# Substitutions at the interface between a nanobody and the ribosome-maturation protein RimM

## The starting design

The target is the 16S rRNA processing protein RimM from Bacillota, which assists maturation of the small ribosomal subunit; the chain used here may be only one of its domains. The binder is a nanobody of 119 residues. All structures and all changes in binding described here are computed, not measured.

Target sequence: MDKITIIRRIKVKAIVTERLKQELVQQIQEGIKKMEMELSFLEQRNKKALTELTLKASPQVQAVREQFEWEKKKREEGKATLLEQLKKINVLEEGQEVLQGEVEGPVEIKLGDSWDGVLDKEIVIKDGVVVNIR

Starting nanobody sequence: QVQLVESGGGLVQAGGSLRLSCAASGYTFRISAMGWYRQAPGKERELVAGIYLSSGRTYYADSVKGRFTISRDNAKNTVYLQMNSLKPEDTAVYYCAARNYLLNIFVYWGQGTQVTVSS

A model of the two together, with the target as the first chain:
Amino acid sequence: MDKITIIRRIKVKAIVTERLKQELVQQIQEGIKKMEMELSFLEQRNKKALTELTLKASPQVQAVREQFEWEKKKREEGKATLLEQLKKINVLEEGQEVLQGEVEGPVEIKLGDSWDGVLDKEIVIKDGVVVNIR
Amino acid sequence: QVQLVESGGGLVQAGGSLRLSCAASGYTFRISAMGWYRQAPGKERELVAGIYLSSGRTYYADSVKGRFTISRDNAKNTVYLQMNSLKPEDTAVYYCAARNYLLNIFVYWGQGTQVTVSS
Repeated sequence: MDKITIIRRIKVKAIVTERLKQELVQQIQEGIKKMEMELSFLEQRNKKALTELTLKASPQVQAVREQFEWEKKKREEGKATLLEQLKKINVLEEGQEVLQGEVEGPVEIKLGDSWDGVLDKEIVIKDGVVVNIR
Repeated sequence: QVQLVESGGGLVQAGGSLRLSCAASGYTFRISAMGWYRQAPGKERELVAGIYLSSGRTYYADSVKGRFTISRDNAKNTVYLQMNSLKPEDTAVYYCAARNYLLNIFVYWGQGTQVTVSS
């Protein structure tokens, strides 16, 4: 027996293309839209809740206001993070490789293999097609 | 092109159990974590539980700790939510969600599965 199989996480990289950049931009824009809708919903619910508590002269009005401002701030920070990622995507150079994630899979080890080659195996895709395995 | 498909929802009596499943397909290498959110009528969608796919580290909302357990089967790209000691307050639509590795946010969502807990 001159070979054995082990389980490794294998890096998946993509070649940057116009199509890939457009896909990533679309995903980020959908995320931004979702956060904008959550902000709008939060604002409307806060206004209704504060109006009701104010009409009842509730002692909890200030605490409720502070909680909602904190929730609003968290979502605004998340949106700002997405806008920063959008800038990074727009400056990616076509033809370069970008790490997209990992998969778990079997890797065969044979006598004579480079140990670093076994541990560092990668899959490269271009527009959904595997173009290199190294 | 990541798709998430939930299953296992339904009607159950208080104190009972349900097991939800969520299978991921497509470009699953893009997923760094999977989890469950829920939304009751008139309420915001809230995080219930999540799991990082590489490490297996889990996290839970305080309201479900000790009652719910999230687990994974990486070979099947599937996560499970075992829900025990169910309460009427757990009634909601449960959504599977997945976190994009590069973007580090939950951007993939299932259609949701109804869980109804009767007293």

Numbering runs sequentially along each chain and does not follow an antibody numbering scheme.

The modelled nanobody sits across two kinds of surface. One is a strand edge of the target, around V98 to E104, which mixes nonpolar side chains with glutamine and glutamate. The other is helical, with nonpolar L24, I28, L82 and I89 set among charged and polar neighbors. In CDR1, the binder's F29 rests against target V12, Q100, V103 and I125 and pairs backbone to backbone with E102, while the binder's R30 forms a salt bridge with target E23. In CDR3, Y101 covers target L99, Q100 and G101, L102 meets L24, L103 meets I28 and makes a backbone hydrogen bond to Q85, and I105 lies against L82. The framework residue R45 sits near target K34, a like-charged neighbor, and also pairs with the binder's own E44.

Each round below starts from the working design, meaning the best predicted binder at that point.

## Round 1: N100G

This substitution replaces an asparagine near the start of CDR3 with glycine. The variant's predicted engagement with the target likely fades, so the starting design remains the working design. N100 makes only slight contact with target Q27, and the model gives no reliable placement for G100. Glycine has no polar side chain to offer a glutamine, which may contribute, but so light a contact does not fully explain the loss.

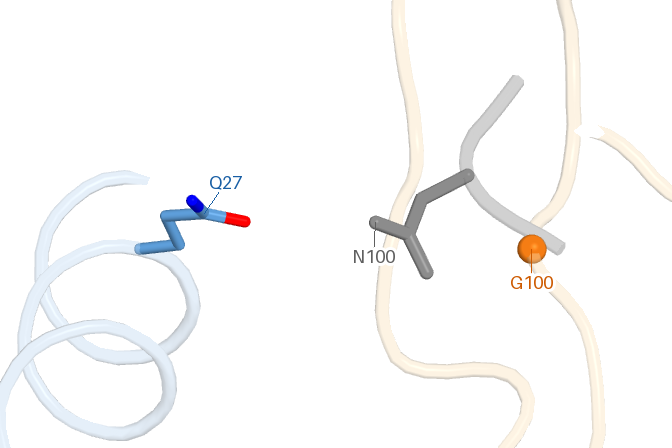
Close-up of N100G near target Q27, with the old side chain in gray, the new one in orange and the target's residues in blue. Here and below, any dashes link polar atoms that lie close in one sampled model; some don't hold up in repeat predictions, and the text doesn't count them.

## Round 2: F29Y

Here the CDR1 phenylalanine becomes tyrosine, which keeps the aromatic ring and adds a hydroxyl. Taken alone, the F29Y variant may well bind the target more tightly than the starting design, according to the prediction, and it becomes the working design. Y29 keeps every contact F29 had: target V12, Q100, V103 and I125, plus the backbone pairing with E102. Nearby, the binder's R30 now also lies against Q100, and Y101 gains a hydrogen bond to E102. A ring with some polar character plausibly suits this mixed surface, although the direct contacts of residue 29 do not change.

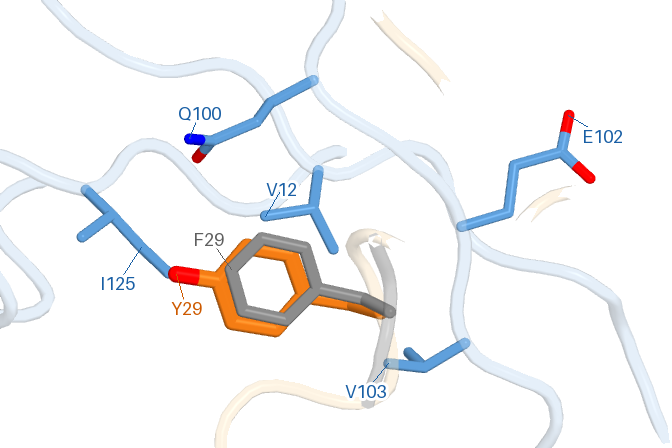
Close-up of F29Y with target residues V12, Q100, E102, V103 and I125.

## Round 3: Y29L/Y101E

Two substitutions come together: the CDR1 tyrosine becomes leucine, and the CDR3 tyrosine at 101 becomes glutamate. Against the target, the double variant is predicted to perform far worse than the working design, which stays unchanged. Before the change, Y29 spans V12, Q100, V103 and I125, while Y101 covers L99, Q100, G101 and E102 and hydrogen-bonds to E102. Neither replacement has a dependable modelled position. Placing a negative charge at 101, close to target E102, probably invites repulsion, but the pair cannot show how much each substitution contributes.

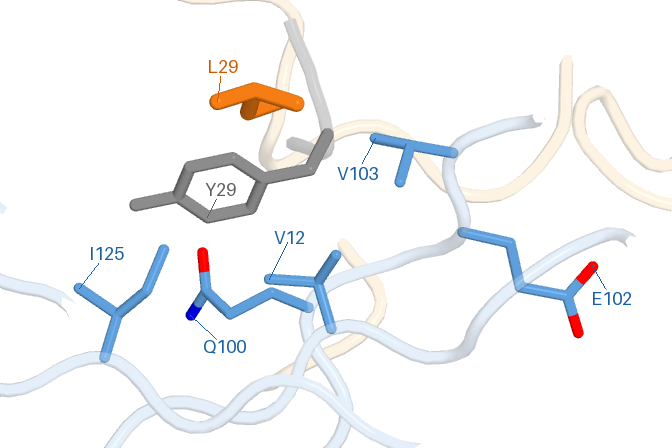
Close-up of Y29L with target residues V12, Q100, E102, V103 and I125.

## Round 4: R30L

The CDR1 arginine becomes leucine, exchanging a long charged side chain for a nonpolar one. After R30L, the predicted affinity for the target is much lower, and the working design is retained. R30 forms a salt bridge with target E23 and lies against Q100; the model finds no trustworthy arrangement for L30. The likely reason is charge, since leucine cannot pair with a glutamate.

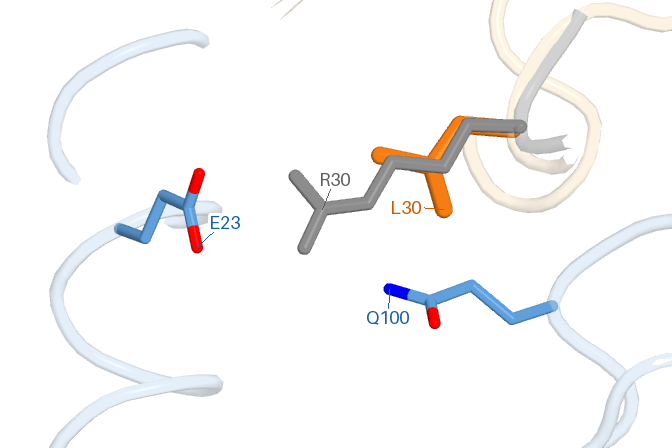
Close-up of R30L with target residues E23 and Q100, the variant laid onto the earlier design's pose.

## Round 5: R30S

The same arginine now becomes serine, which is small and polar but uncharged. The bottom line on R30S is poorer predicted binding, and the working design carries on as before. The salt bridge with target E23 and the contact with Q100 both disappear. S30 makes only a faint contact with target L20, and the nanobody as a whole adopts a different pose. Serine's polarity does not replace arginine's charge and reach, which fits the inference from R30L.

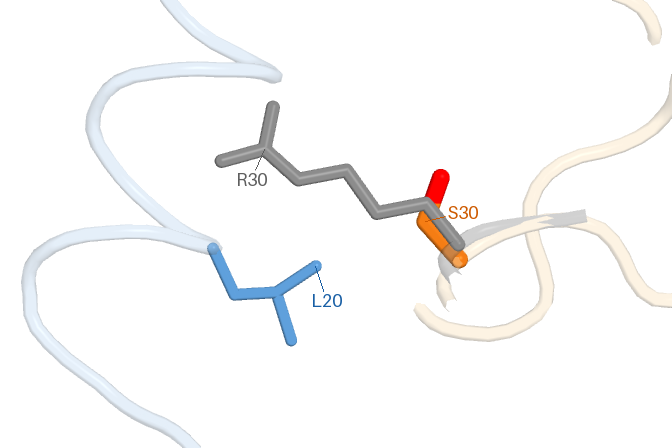
Close-up of R30S near target L20, the old binder laid onto the new pose.

## Round 6: L103F/Y108R

Two CDR3 substitutions are combined: leucine 103 becomes phenylalanine, and tyrosine 108 becomes arginine. The variant's engagement with the target likely fades in the prediction, so neither substitution is kept. In the working design, L103 sits among target L24, I28 and I89 with a backbone hydrogen bond to Q85. F103 holds I28 and I89 and touches the side of Q85, but loses L24 and the backbone bond. Y108 only grazes Q27, whereas R108 forms a salt bridge with E30. That new charge pair evidently does not offset the other changes, and the two effects cannot be separated here.

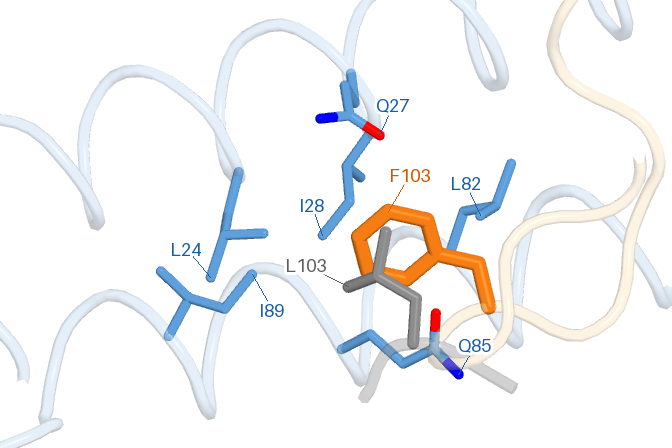
Close-up of L103F with target residues L24, Q27, I28, L82, Q85 and I89.

## Round 7: Y29P

The CDR1 tyrosine becomes proline. Taken alone, the Y29P variant may well bind the target far less tightly than the working design, which is left as it was. Y29's contacts with target V12, Q100, V103 and I125, and its backbone pairing with E102, have no reliable counterpart in the model of P29. Proline lacks the aromatic ring and also lacks the backbone hydrogen that other residues can donate, so both kinds of contact are probably at risk.

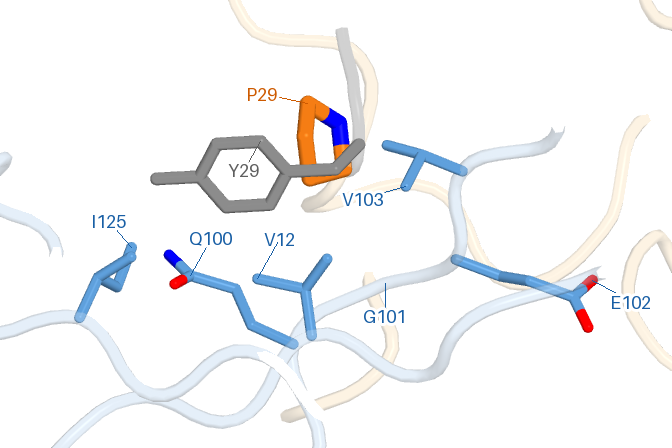
Close-up of Y29P with target residues V12, Q100, G101, E102, V103 and I125.

## Round 8: Y101G

The CDR3 tyrosine at 101 becomes glycine. Against the target, the Y101G variant is predicted to perform worse than the working design, and Y101 is retained. This tyrosine covers L99, Q100, G101 and E102 and hydrogen-bonds to E102. The model cannot place G101 of the binder with confidence. Losing a large aromatic side chain that can also hydrogen-bond is the most likely reason.

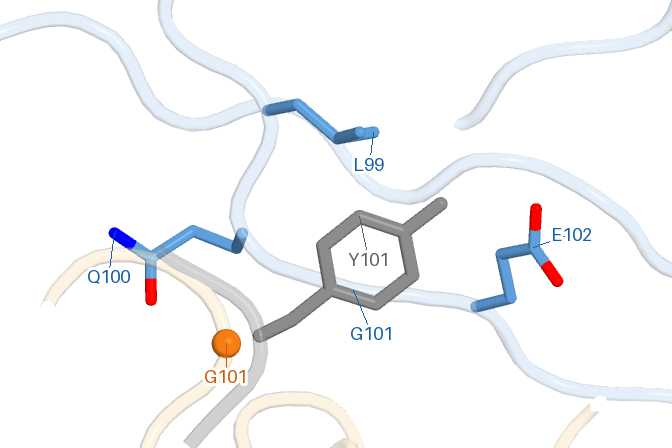
Close-up of Y101G with target residues L99, Q100, G101 and E102.

## Round 9: Y108S

Tyrosine 108, late in CDR3, becomes serine. After Y108S, the predicted affinity for the target is far lower, and the working design does not change. Y108 has only a light contact with target Q27, and S108 has no well-defined position. Serine is much smaller, but the contacts seen beforehand are too few to account for so large a drop.

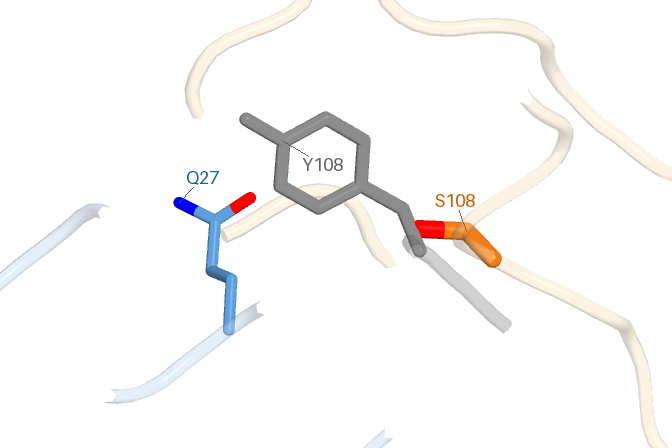
Close-up of Y108S near target Q27.

## Round 10: L102F

Leucine 102 in CDR3 becomes phenylalanine, which is larger and aromatic. The bottom line on L102F is improved predicted binding, and the variant becomes the working design. L102 meets only target L24; F102 keeps that contact and also reaches K88. Elsewhere, the binder's N100 gains a hydrogen bond to Q27, while R30 loses its contact with Q100 and L103 its contact with I89. The extra size of phenylalanine probably allows the broader contact.

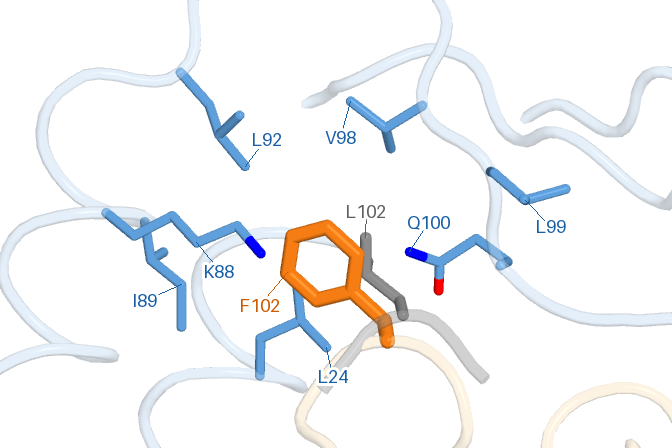
Close-up of L102F with target residues L24, K88, I89, L92, V98, L99 and Q100.

## Round 11: L103F/V107L

Leucine 103 again becomes phenylalanine, this time alongside a change of valine 107 to leucine. The variant's engagement with the target likely intensifies, and this double variant is carried forward. L103 touches L24, Q27 and I28 and has a backbone hydrogen bond to Q85. F103 spans L24, I28, Q85 and I89, and its backbone bonds to K88 instead. V107's contact with Q27 gives way to light touches on Q27, I28 and L82. F102 also gains L92 and V98, and E44 gains W70, although the salt bridge between R30 and target E23 is lost. A larger aromatic side chain plausibly fills more of the nonpolar helical surface, but the gain belongs to the pair.

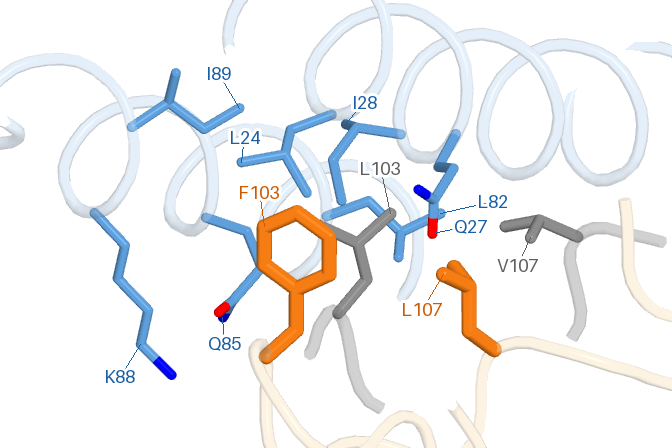
Close-up of L103F and V107L with target residues L24, Q27, I28, L82, Q85, K88 and I89.

## Round 12: L53I/Y101E

CDR2 leucine 53 becomes isoleucine, and tyrosine 101 becomes glutamate. Taken together, these substitutions may well leave the nanobody binding the target far less tightly than the working design, which stands. L53 makes only passing contact with target R9, whereas Y101 covers L99 through E102 and hydrogen-bonds to E102. Neither new side chain is modelled reliably. Negative charge beside a target glutamate is again a likely problem, though L53I is not tested separately.

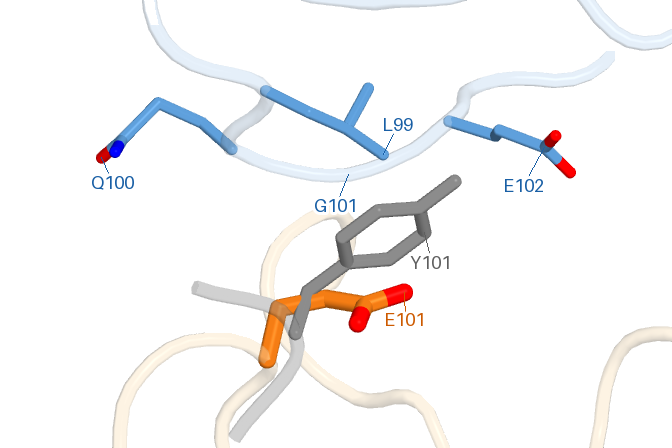
Close-up of Y101E with target residues L99, Q100, G101 and E102.

## Round 13: Y29R

The CDR1 tyrosine becomes arginine, bringing length and positive charge. Against the target, the Y29R variant is predicted to perform far worse than the working design, so Y29 stays. Y29 now lies against V12 and Q100 and keeps its backbone pairing with E102; no credible placement emerges for R29. Even with a glutamate nearby, a charged, nonaromatic side chain seems a poor substitute beside nonpolar V12.

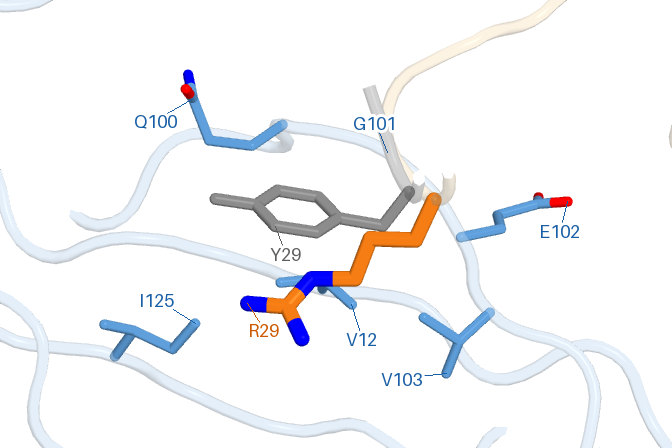
Close-up of Y29R with target residues V12, Q100, G101, E102, V103 and I125, the variant laid onto the earlier design's pose.

## Round 14: Y101G

The glycine substitution at 101 returns, now in the changed CDR3. After Y101G, the predicted affinity for the target is far lower, and the working design keeps its tyrosine. The broad contact with L99, Q100, G101 and E102 shrinks to a brush against Q100, and the hydrogen bond to E102 is gone. F103 also loses its backbone bond to K88, while Y29 regains I125. The missing side chain is again the likely cause.

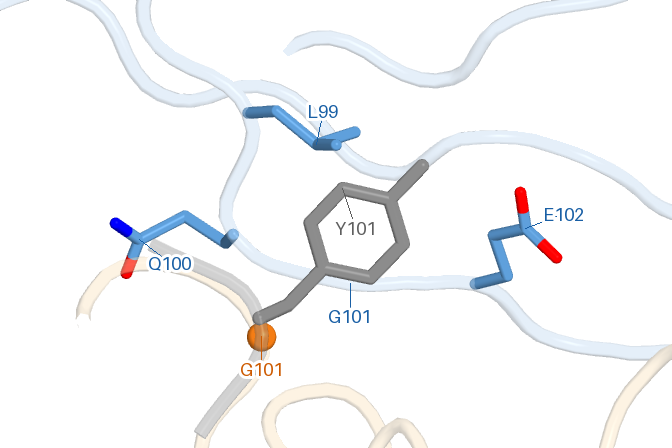
Close-up of Y101G in the later design, with target residues L99, Q100, G101 and E102.

## Round 15: R30I/Y52R

CDR1 arginine 30 becomes isoleucine, and CDR2 tyrosine 52 becomes arginine. The bottom line on R30I/Y52R is much poorer predicted binding, and the working design stands. R30 touches E23, Q27 and Q100 only lightly here, and I30 keeps just a trace of contact with Q100. Residue 52 has no steady target contact in either form. L107 gains L82, but N100 loses its bond to Q27, F102 its contact with K88 and F103 its backbone bond to K88. Loss of positive charge near E23 may contribute, but the pair leaves the cause unresolved.

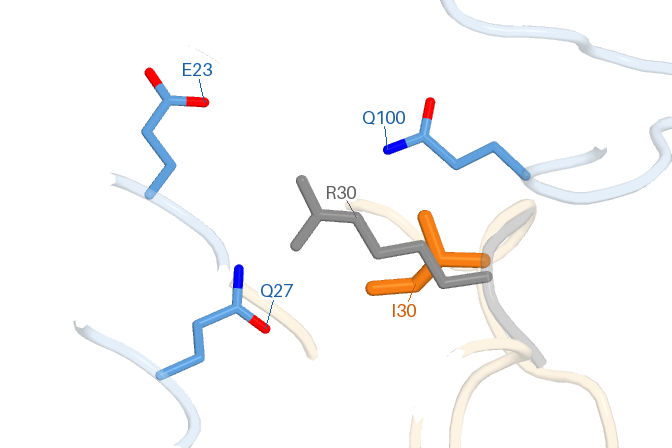
Close-up of R30I with target residues E23, Q27 and Q100.

## The final design

The best predicted binder is the variant from round 11, which carries F29Y, L102F, L103F and V107L. It is predicted to bind far better than the starting design, and its modelled interface is held with moderate confidence.

Final nanobody sequence: QVQLVESGGGLVQAGGSLRLSCAASGYTYRISAMGWYRQAPGKERELVAGIYLSSGRTYYADSVKGRFTISRDNAKNTVYLQMNSLKPEDTAVYYCAARNYFFNIFLYWGQGTQVTVSS

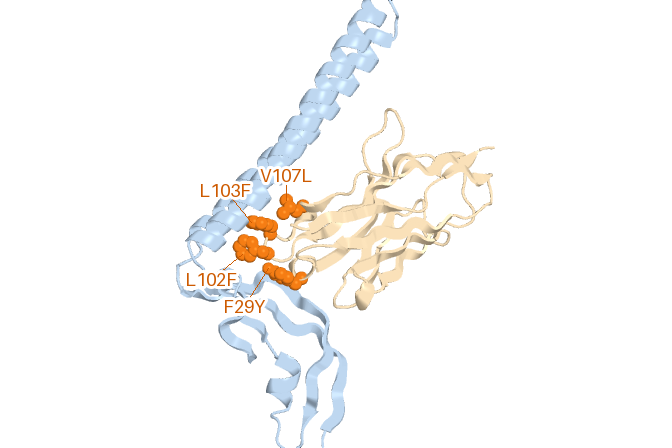
The whole final complex, with the target in pale blue, the binder in pale orange and the side chains that differ from the start as orange spheres.

## What this target wants from a binder

The predictions favor aromatic side chains against the target's strand edge. At position 29, tyrosine is preferred to phenylalanine, while proline and arginine are strongly disfavored; leucine also fails, though only alongside Y101E. At 101, tyrosine both covers L99 to E102 and hydrogen-bonds to E102. Glycine fails there in two backgrounds, and glutamate fails in both pairs that contain it.

Against the helical surface, the predictions favor phenylalanine at 102, where it reaches L24, K88, L92 and V98. Phenylalanine at 103 is promising but conditional: it accompanies a loss with Y108R and a gain with V107L, in different backgrounds.

Position 30 favors arginine. Leucine and serine both weaken predicted binding, and isoleucine does so in combination, even though arginine's salt bridge with E23 is absent from the final model. Asparagine at 100 and tyrosine at 108 also merit keeping; in the final model both hydrogen-bond to target Q27. The main things to avoid are negative charge beside E102, loss of the aromatic rings at 29 and 101, and the assumption that a residue with few visible contacts can be freely replaced.